Engineer: The surface this minibinder covers is an exposed strand and the neighbouring helices of cytochrome c from Pseudomonadota.

The target sequence is MNKSAFSASVITALVVSGFFASPLKSESTLPMPPFKAHVDMKTFMEHVLVPAAQVIWSVNGTIIDAKGEHDLSPRTDDDWEKITSGAATLAEATNALMIPERVHDAQWNSYVKKLADAAEKAYLAAEAHDLKSIAEVSDHLDGICASCHRHYGLE

The starting binder is DDDWKIIIYKAGRRVIITVYDSNGNVYTAVFNPDNPDEPEDFNDEDEDILLLARELYYYYIYIKFR

Structure prediction before any mutation:
Amino acid sequence: MNKSAFSASVITALVVSGFFASPLKSESTLPMPPFKAHVDMKTFMEHVLVPAAQVIWSVNGTIIDAKGEHDLSPRTDDDWEKITSGAATLAEATNALMIPERVHDAQWNSYVKKLADAAEKAYLAAEAHDLKSIAEVSDHLDGICASCHRHYGLE
Amino acid sequence: DDDWKIIIYKAGRRVIITVYDSNGNVYTAVFNPDNPDEPEDFNDEDEDILLLARELYYYYIYIKFR
Repeated sequence: MNKSAFSASVITALVVSGFFASPLKSESTLPMPPFKAHVDMKTFMEHVLVPAAQVIWSVNGTIIDAKGEHDLSPRTDDDWEKITSGAATLAEATNALMIPERVHDAQWNSYVKKLADAAEKAYLAAEAHDLKSIAEVSDHLDGICASCHRHYGLE
Repeated sequence: DDDWKIIIYKAGRRVIITVYDSNGNVYTAVFNPDNPDEPEDFNDEDEDILLLARELYYYYIYIKFR
């Protein structure tokens, strides 16, 4: 299914300025939309963060099927697009960990920042088709997840 | 045509093995080298899948991932 959201994000910014005579409309006084947790934390972990992390982890992975054993390292542009999707999802989803009703304390912010930094590194590596960098993130990502879970006793 | 697959990847020191059988069932085993015979997240109800996952774990840590 074709998603119009990403096609409007890049080109619309340039085209929307068709009336370039007056760019003085300020958006700074508009209220921010409320941040809301639409799903519980367990659902968010299992269905958003974990699937996105699994895409990154798969870079160092192996698949075994009826045709034999194959390396999951990305080779085609389509492969890299899937890695980019996972990394971008993880990076943007870390913002949902910062929704106020989910934040435990200041240490929480430090763990979320470590995850966000790793996800951003994975995203930049995927855009550059940089297998070494994405594999490094893949190797370290579990430790980032585990350290937060160990500290808060989370599952 | 067989629709099954097995996906194996490392996450730090852990090895994650996911089995997708032909019926659409999904089984995940997480192996920690500190207790390699007992995966952390696996349900013991499916002994055949557990044995398969354990065999694959030992193969990959001692033969392929060494």

What holds them together?

Analyst: The binder's first strand pairs with the target's, Ile6 and Ile8 making backbone hydrogen bonds to target Ile64 and Thr62. Binder Trp4 lies against a loop at one end, Tyr9 meets a target helix at the other, and the binder's helix reaches target Glu69. All structures here, and every gain, loss or tie, are computed rather than measured.

Engineer: The first trial changes tryptophan 4 to arginine and arginine 14 to tyrosine. What happens?

Analyst: Predicted binding is weaker, and the binder has no reliable placement. Trp4 covered target Ile64, Asp65 and Ala66, while Arg14, on the second strand, formed a salt bridge with target Asp142. Losing either the broad ring or the charge pair could be responsible.

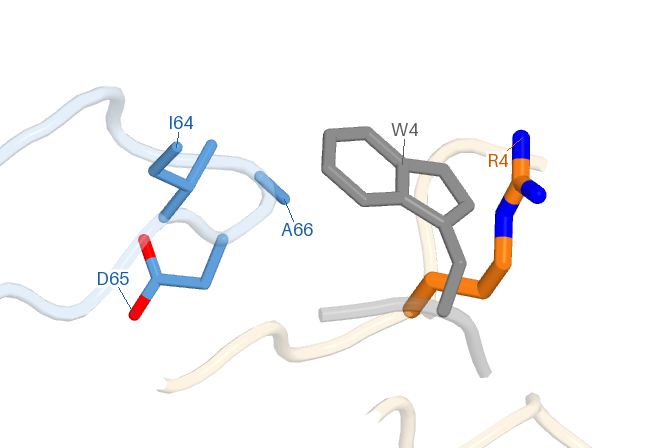
Tryptophan 4 to arginine beside target Ile64, Asp65 and Ala66, with the old side chain gray, the new one orange and target residues blue. These views use one predicted model apiece and draw its polar contacts as dashes; only those that persist from model to model count as bonds in the text.

Engineer: What about alanine 11 to aspartate with isoleucine 16 to tyrosine?

Analyst: Again predicted binding weakens, with no dependable pose. Ala11 rested against target Trp57, and a carboxylate may be unwelcome by that ring. Ile16 had no lasting target contact, but its larger replacement could also contribute.

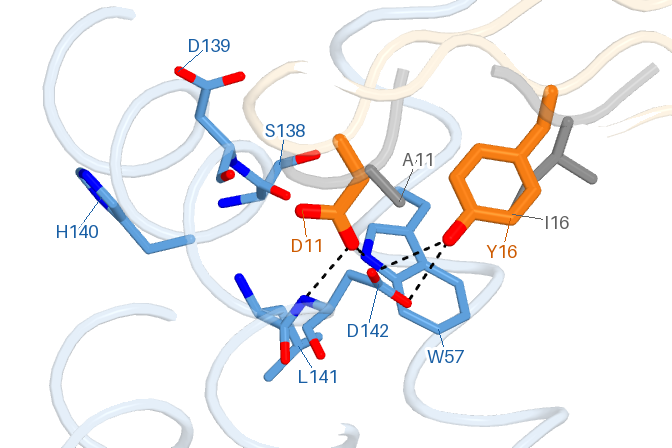
Alanine 11 to aspartate and isoleucine 16 to tyrosine, with target Trp57 and Ser138 through Asp142.

Engineer: In the binder's helix, how do leucine 56 to phenylalanine and tyrosine 60 to phenylalanine fare?

Analyst: Predicted binding is about level. Phe56 settles against target Ile64, which leucine only grazed. Phe60 gives up tyrosine's contact with Ile64 and its hydrogen bond to target Glu69, just brushing Thr62, while binder Tyr59 moves against Glu69. The parent stays.

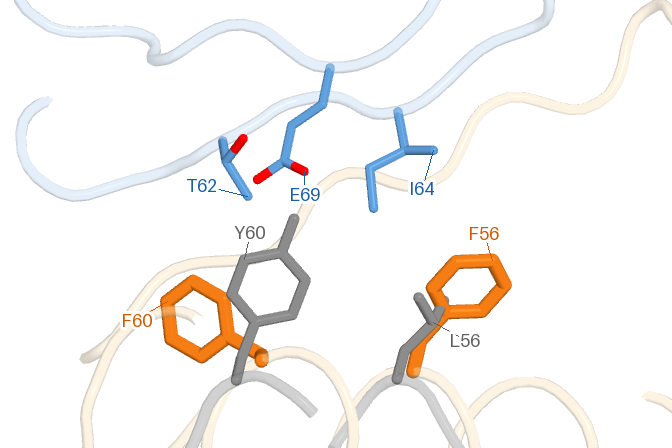
Leucine 56 and tyrosine 60 to phenylalanine, near target Thr62, Ile64 and Glu69.

Engineer: And isoleucine 6 to alanine with isoleucine 8 to glutamate?

Analyst: The pair makes predicted binding much weaker, and the docking becomes uncertain. These positions supplied the backbone bonds to target Ile64 and Thr62. Isoleucine favors an extended strand more than alanine or glutamate does, so the pairing probably depends on these side chains too.

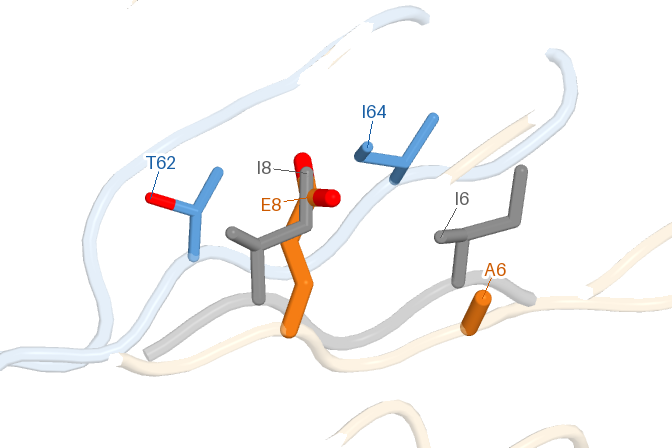
Isoleucine 6 to alanine and isoleucine 8 to glutamate, opposite target Thr62 and Ile64.

Engineer: What comes of lysine 5 to arginine and isoleucine 6 to valine?

Analyst: There is no real change in predicted binding, so the parent stands. Arg5 leans on target Ile63 as lysine did, Val6 keeps the backbone bonds to Ile64, and binder Lys64 picks up target Thr62. Valine, like isoleucine, branches at its beta carbon, which may preserve the strand's shape.

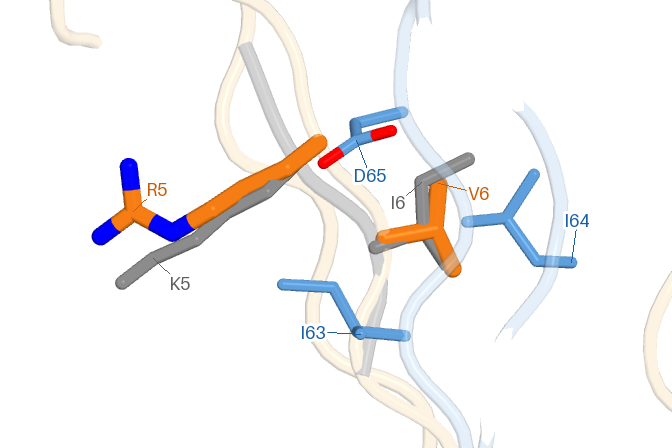
Lysine 5 to arginine and isoleucine 6 to valine, beside target Ile63, Ile64 and Asp65.

Engineer: What does tyrosine 60 to phenylalanine do alone?

Analyst: It leaves predicted binding essentially unchanged and is not kept. Again the hydrogen bond to target Glu69 and the contact with Ile64 give way to a light touch on Thr62. The hydroxyl appears dispensable in this parent.

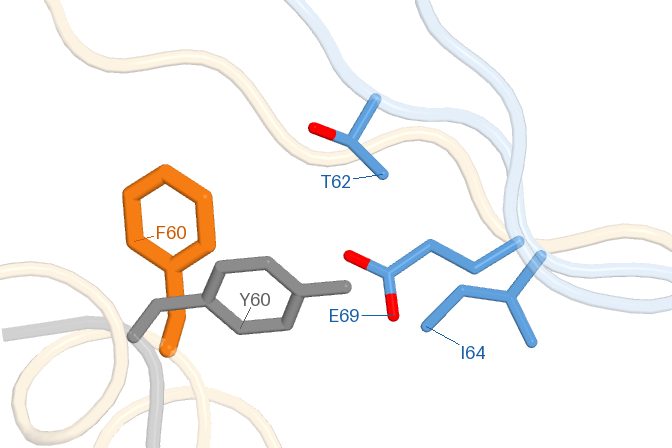
Tyrosine 60 to phenylalanine, with target Thr62, Ile64 and Glu69.

Engineer: Next come tyrosine 9 to phenylalanine and threonine 28 to glutamate. What is the result?

Analyst: Predicted binding is stronger, and this becomes the parent. Phe9 keeps tyrosine's contacts with target Gln54 and Trp57 and adds Ser58, perhaps fitting that helix better without a hydroxyl. Position 28, on the third strand, has no steady target contact before or after, though its contribution cannot be separated out.

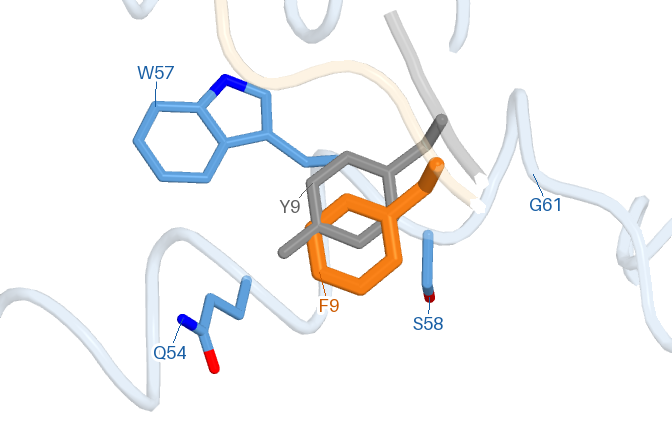
Tyrosine 9 to phenylalanine, among target Gln54, Trp57, Ser58 and Gly61.

Engineer: From there, what about isoleucine 7 to glycine and lysine 10 to isoleucine?

Analyst: Predicted binding turns far weaker, with no trustworthy pose. Ile7 lay against target Ile63, whereas Lys10 only skimmed Trp57. Glycine removes a hydrophobic side chain and loosens the middle of the pairing strand, a plausible cause, although the change at 10 may share the blame.

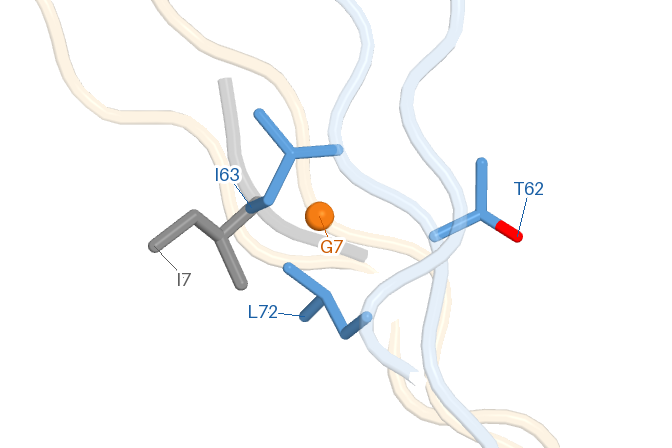
Isoleucine 7 to glycine, near target Thr62, Ile63 and Leu72.

Engineer: And isoleucine 6 to aspartate by itself?

Analyst: That single change gives much weaker predicted binding and an unresolved placement. Ile6 paired with the backbone of target Ile64. Aspartate is a poor strand former and would put a charge beside that hydrophobic residue, and both may count against it.

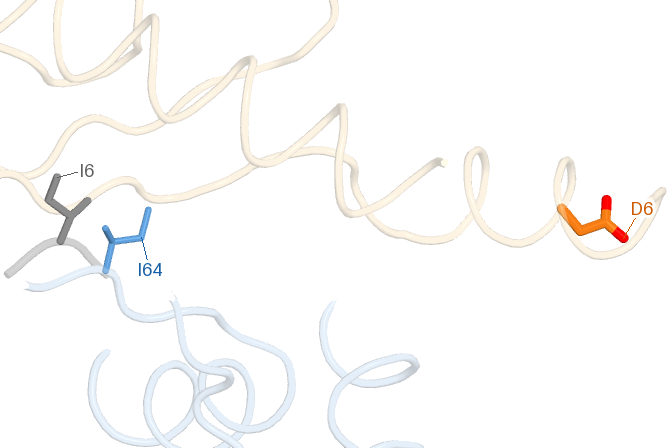
Isoleucine 6 to aspartate beside target Ile64, with the variant laid onto the parent's pose.

Engineer: How does tryptophan 4 to arginine do alongside tyrosine 59 to histidine?

Analyst: Predicted binding is far weaker, and no convincing complex emerges. The parent had Trp4 over target Ile64, Asp65 and Ala66, and Tyr59 hydrogen-bonded to Glu69. Both trials with Arg4 lose the pose, suggesting the ring matters, though neither isolates it.

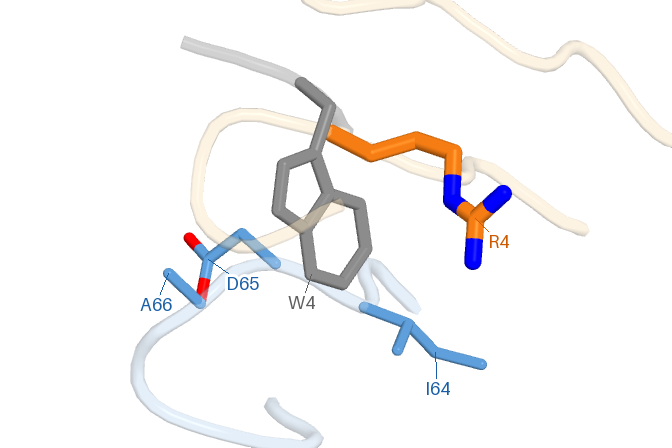
Tryptophan 4 to arginine by target Ile64, Asp65 and Ala66, with the variant overlaid on the parent's pose.

Engineer: What follows from aspartate 1 to serine and phenylalanine 9 to methionine?

Analyst: Stronger predicted binding makes this the new parent. Met9 meets target Gln54, Trp57 and Ser58 just as phenylalanine did, and position 1 still has no stable contact. Elsewhere, binder Ile16 now reaches Trp57 and Glu28 hydrogen-bonds to Gln54. Flexible methionine may let the sheet settle closer, but the credit belongs to the pair.

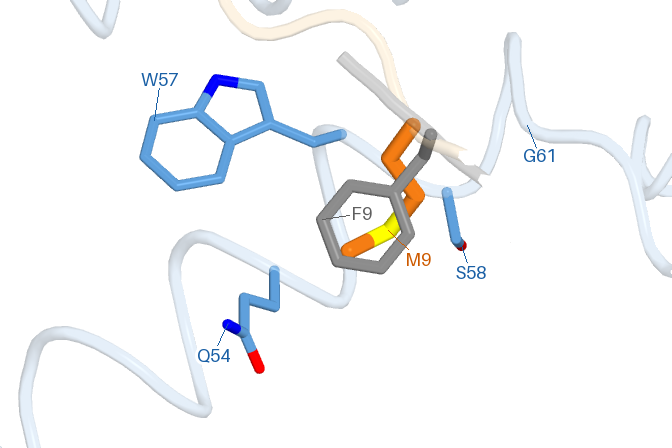
Phenylalanine 9 to methionine, among target Gln54, Trp57, Ser58 and Gly61.

Engineer: What about tyrosine 60 to leucine with lysine 64 to valine?

Analyst: Together they weaken predicted binding. In this parent, Tyr60 rests on target Thr62 and binder Lys64 forms a salt bridge with target Glu69. Neither replacement keeps a steady contact, so the binder's helix probably loses some of its hold.

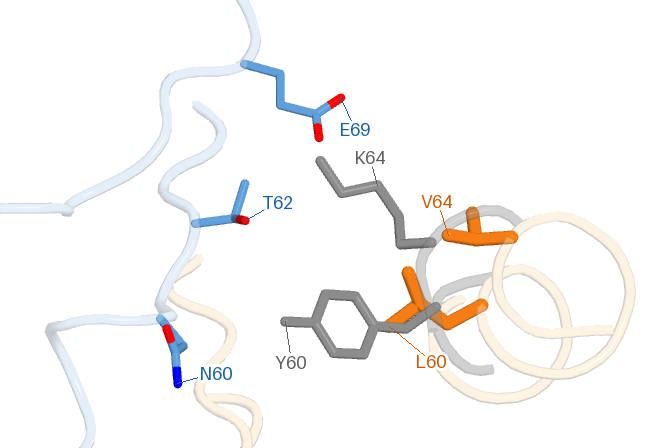
Tyrosine 60 to leucine and lysine 64 to valine, with target Asn60, Thr62 and Glu69.

Engineer: And isoleucine 6 to leucine with lysine 10 to glutamate?

Analyst: Predicted binding comes out weaker. Leu6 retains the backbone bonds to target Ile64 and adds side-chain contact with it, while Glu10 grazes Trp57 and Ser138 as lysine did. However, binder Lys64 loses its salt bridge to target Glu69, which may outweigh the extra packing.

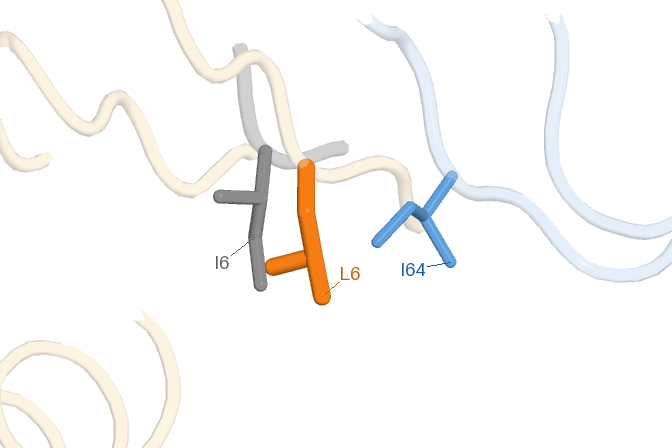
Isoleucine 6 to leucine, opposite target Ile64.

Engineer: Suppose isoleucine 6 to leucine comes with tyrosine 59 to lysine instead?

Analyst: This also has weaker predicted binding. Leu6 again pairs and packs with target Ile64, Lys59 loses tyrosine's faint contact with Glu69, and binder Lys10 gains a salt bridge to target Asp139. The contacts do not readily explain the decline. Leucine's lack of beta branching is a suspect in both trials, but it never appears alone.

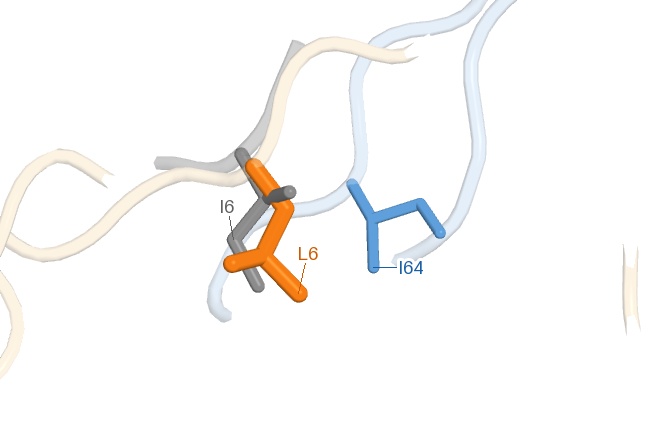
Isoleucine 6 to leucine, next to target Ile64.

Engineer: What does lysine 10 to proline do?

Analyst: It makes predicted binding much stronger and is carried forward. Lysine only brushed target Trp57 and Ser138, whereas Pro10 sits against Asn60 and makes a backbone hydrogen bond to Gln54. Binder Tyr60 also gains a hydrogen bond to the backbone of target Asn60. Meanwhile Lys5 and Ile7 lose their packing against target Ile63, and Met9 leaves Gln54. Proline's ring restricts the backbone, and it may fix this end of the strand in a shape that seats the binder better.

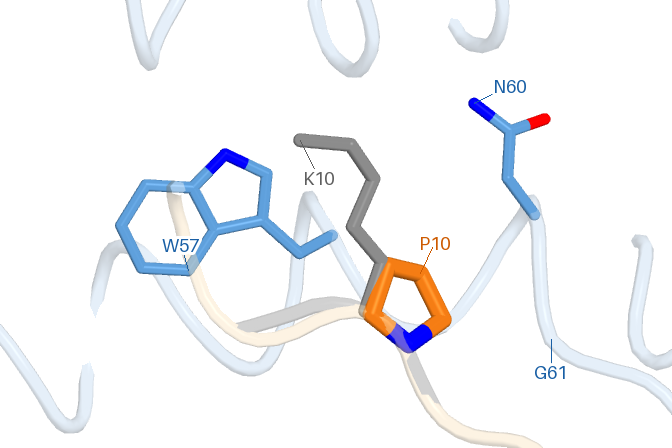
Lysine 10 to proline near target Trp57, Asn60 and Gly61, with the old binder laid onto the new pose.

Engineer: How about lysine 5 to valine and alanine 11 to valine?

Analyst: Predicted binding holds about steady, so neither is adopted. Position 5 trades light contact with target Ile64 and Asp65 for equally light contact with Ile63 and Ile64. Val11 presses against Gln54, where alanine skimmed Gln54 and Trp57. Both sites seem to tolerate a small hydrophobic group.

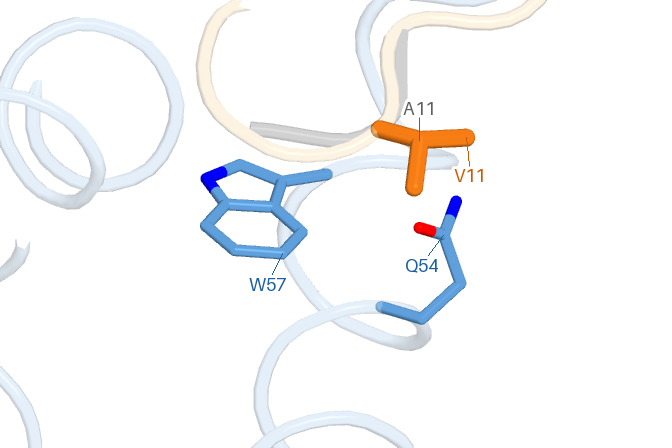
Alanine 11 to valine, beside target Gln54 and Trp57.

Engineer: And methionine 9 to phenylalanine?

Analyst: Predicted binding is far weaker. Phe9 keeps methionine's contact with target Ser58 and adds Gln54, but the hydrogen bonds from binder Pro10 to Gln54 and from Tyr60 to Asn60 both disappear. Phenylalanine was part of an earlier gain, so context matters: with Pro10 present, the rigid ring probably obstructs a fit that methionine accommodates.

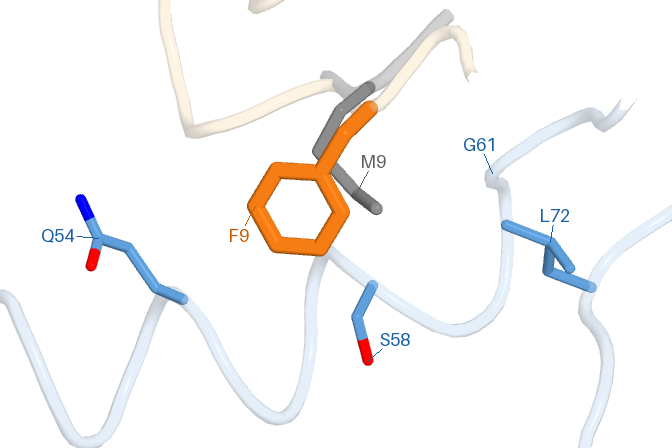
Methionine 9 to phenylalanine, among target Gln54, Ser58, Gly61 and Leu72.

Engineer: Which design is best overall?

Analyst: The one from the proline trial, with a confidently modelled interface and far stronger predicted binding than the start. It carries aspartate 1 to serine, tyrosine 9 to methionine, lysine 10 to proline and threonine 28 to glutamate.

Its sequence is SDDWKIIIMPAGRRVIITVYDSNGNVYEAVFNPDNPDEPEDFNDEDEDILLLARELYYYYIYIKFR

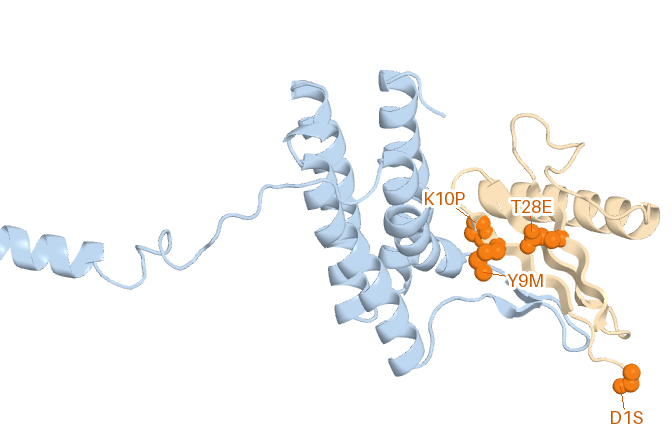
The final complex, with the target pale blue, the binder pale orange and side chains that differ from the start as orange spheres.

Engineer: So what does this target want from a binder?

Analyst: The predictions favor a strand paired with target Thr62 and Ile64, with isoleucine at binder position 8 and isoleucine or valine at 6. At one end they favor a broad aromatic side chain at 4, covering target Ile64 through Ala66, with binder Asp2 also against Ala66. At the other they favor flexible Met9 against target Ser58, followed by Pro10 meeting Gln54 and Asn60. The backbone of binder Arg13 bonds to target Asp142, and from the helix, Tyr59 and Tyr60 hydrogen-bond to target Glu69 and Asn60.

They disfavor aspartate at 6 and phenylalanine at 9 beside Pro10. Less certainly, since these changes come in pairs, they argue against arginine at 4, alanine or leucine at 6, glycine at 7, acidic residues at 8 or 11, and stripping the helix of its polar contacts. An added contact does not by itself improve predicted binding, especially when it comes at the cost of hydrogen bonds elsewhere.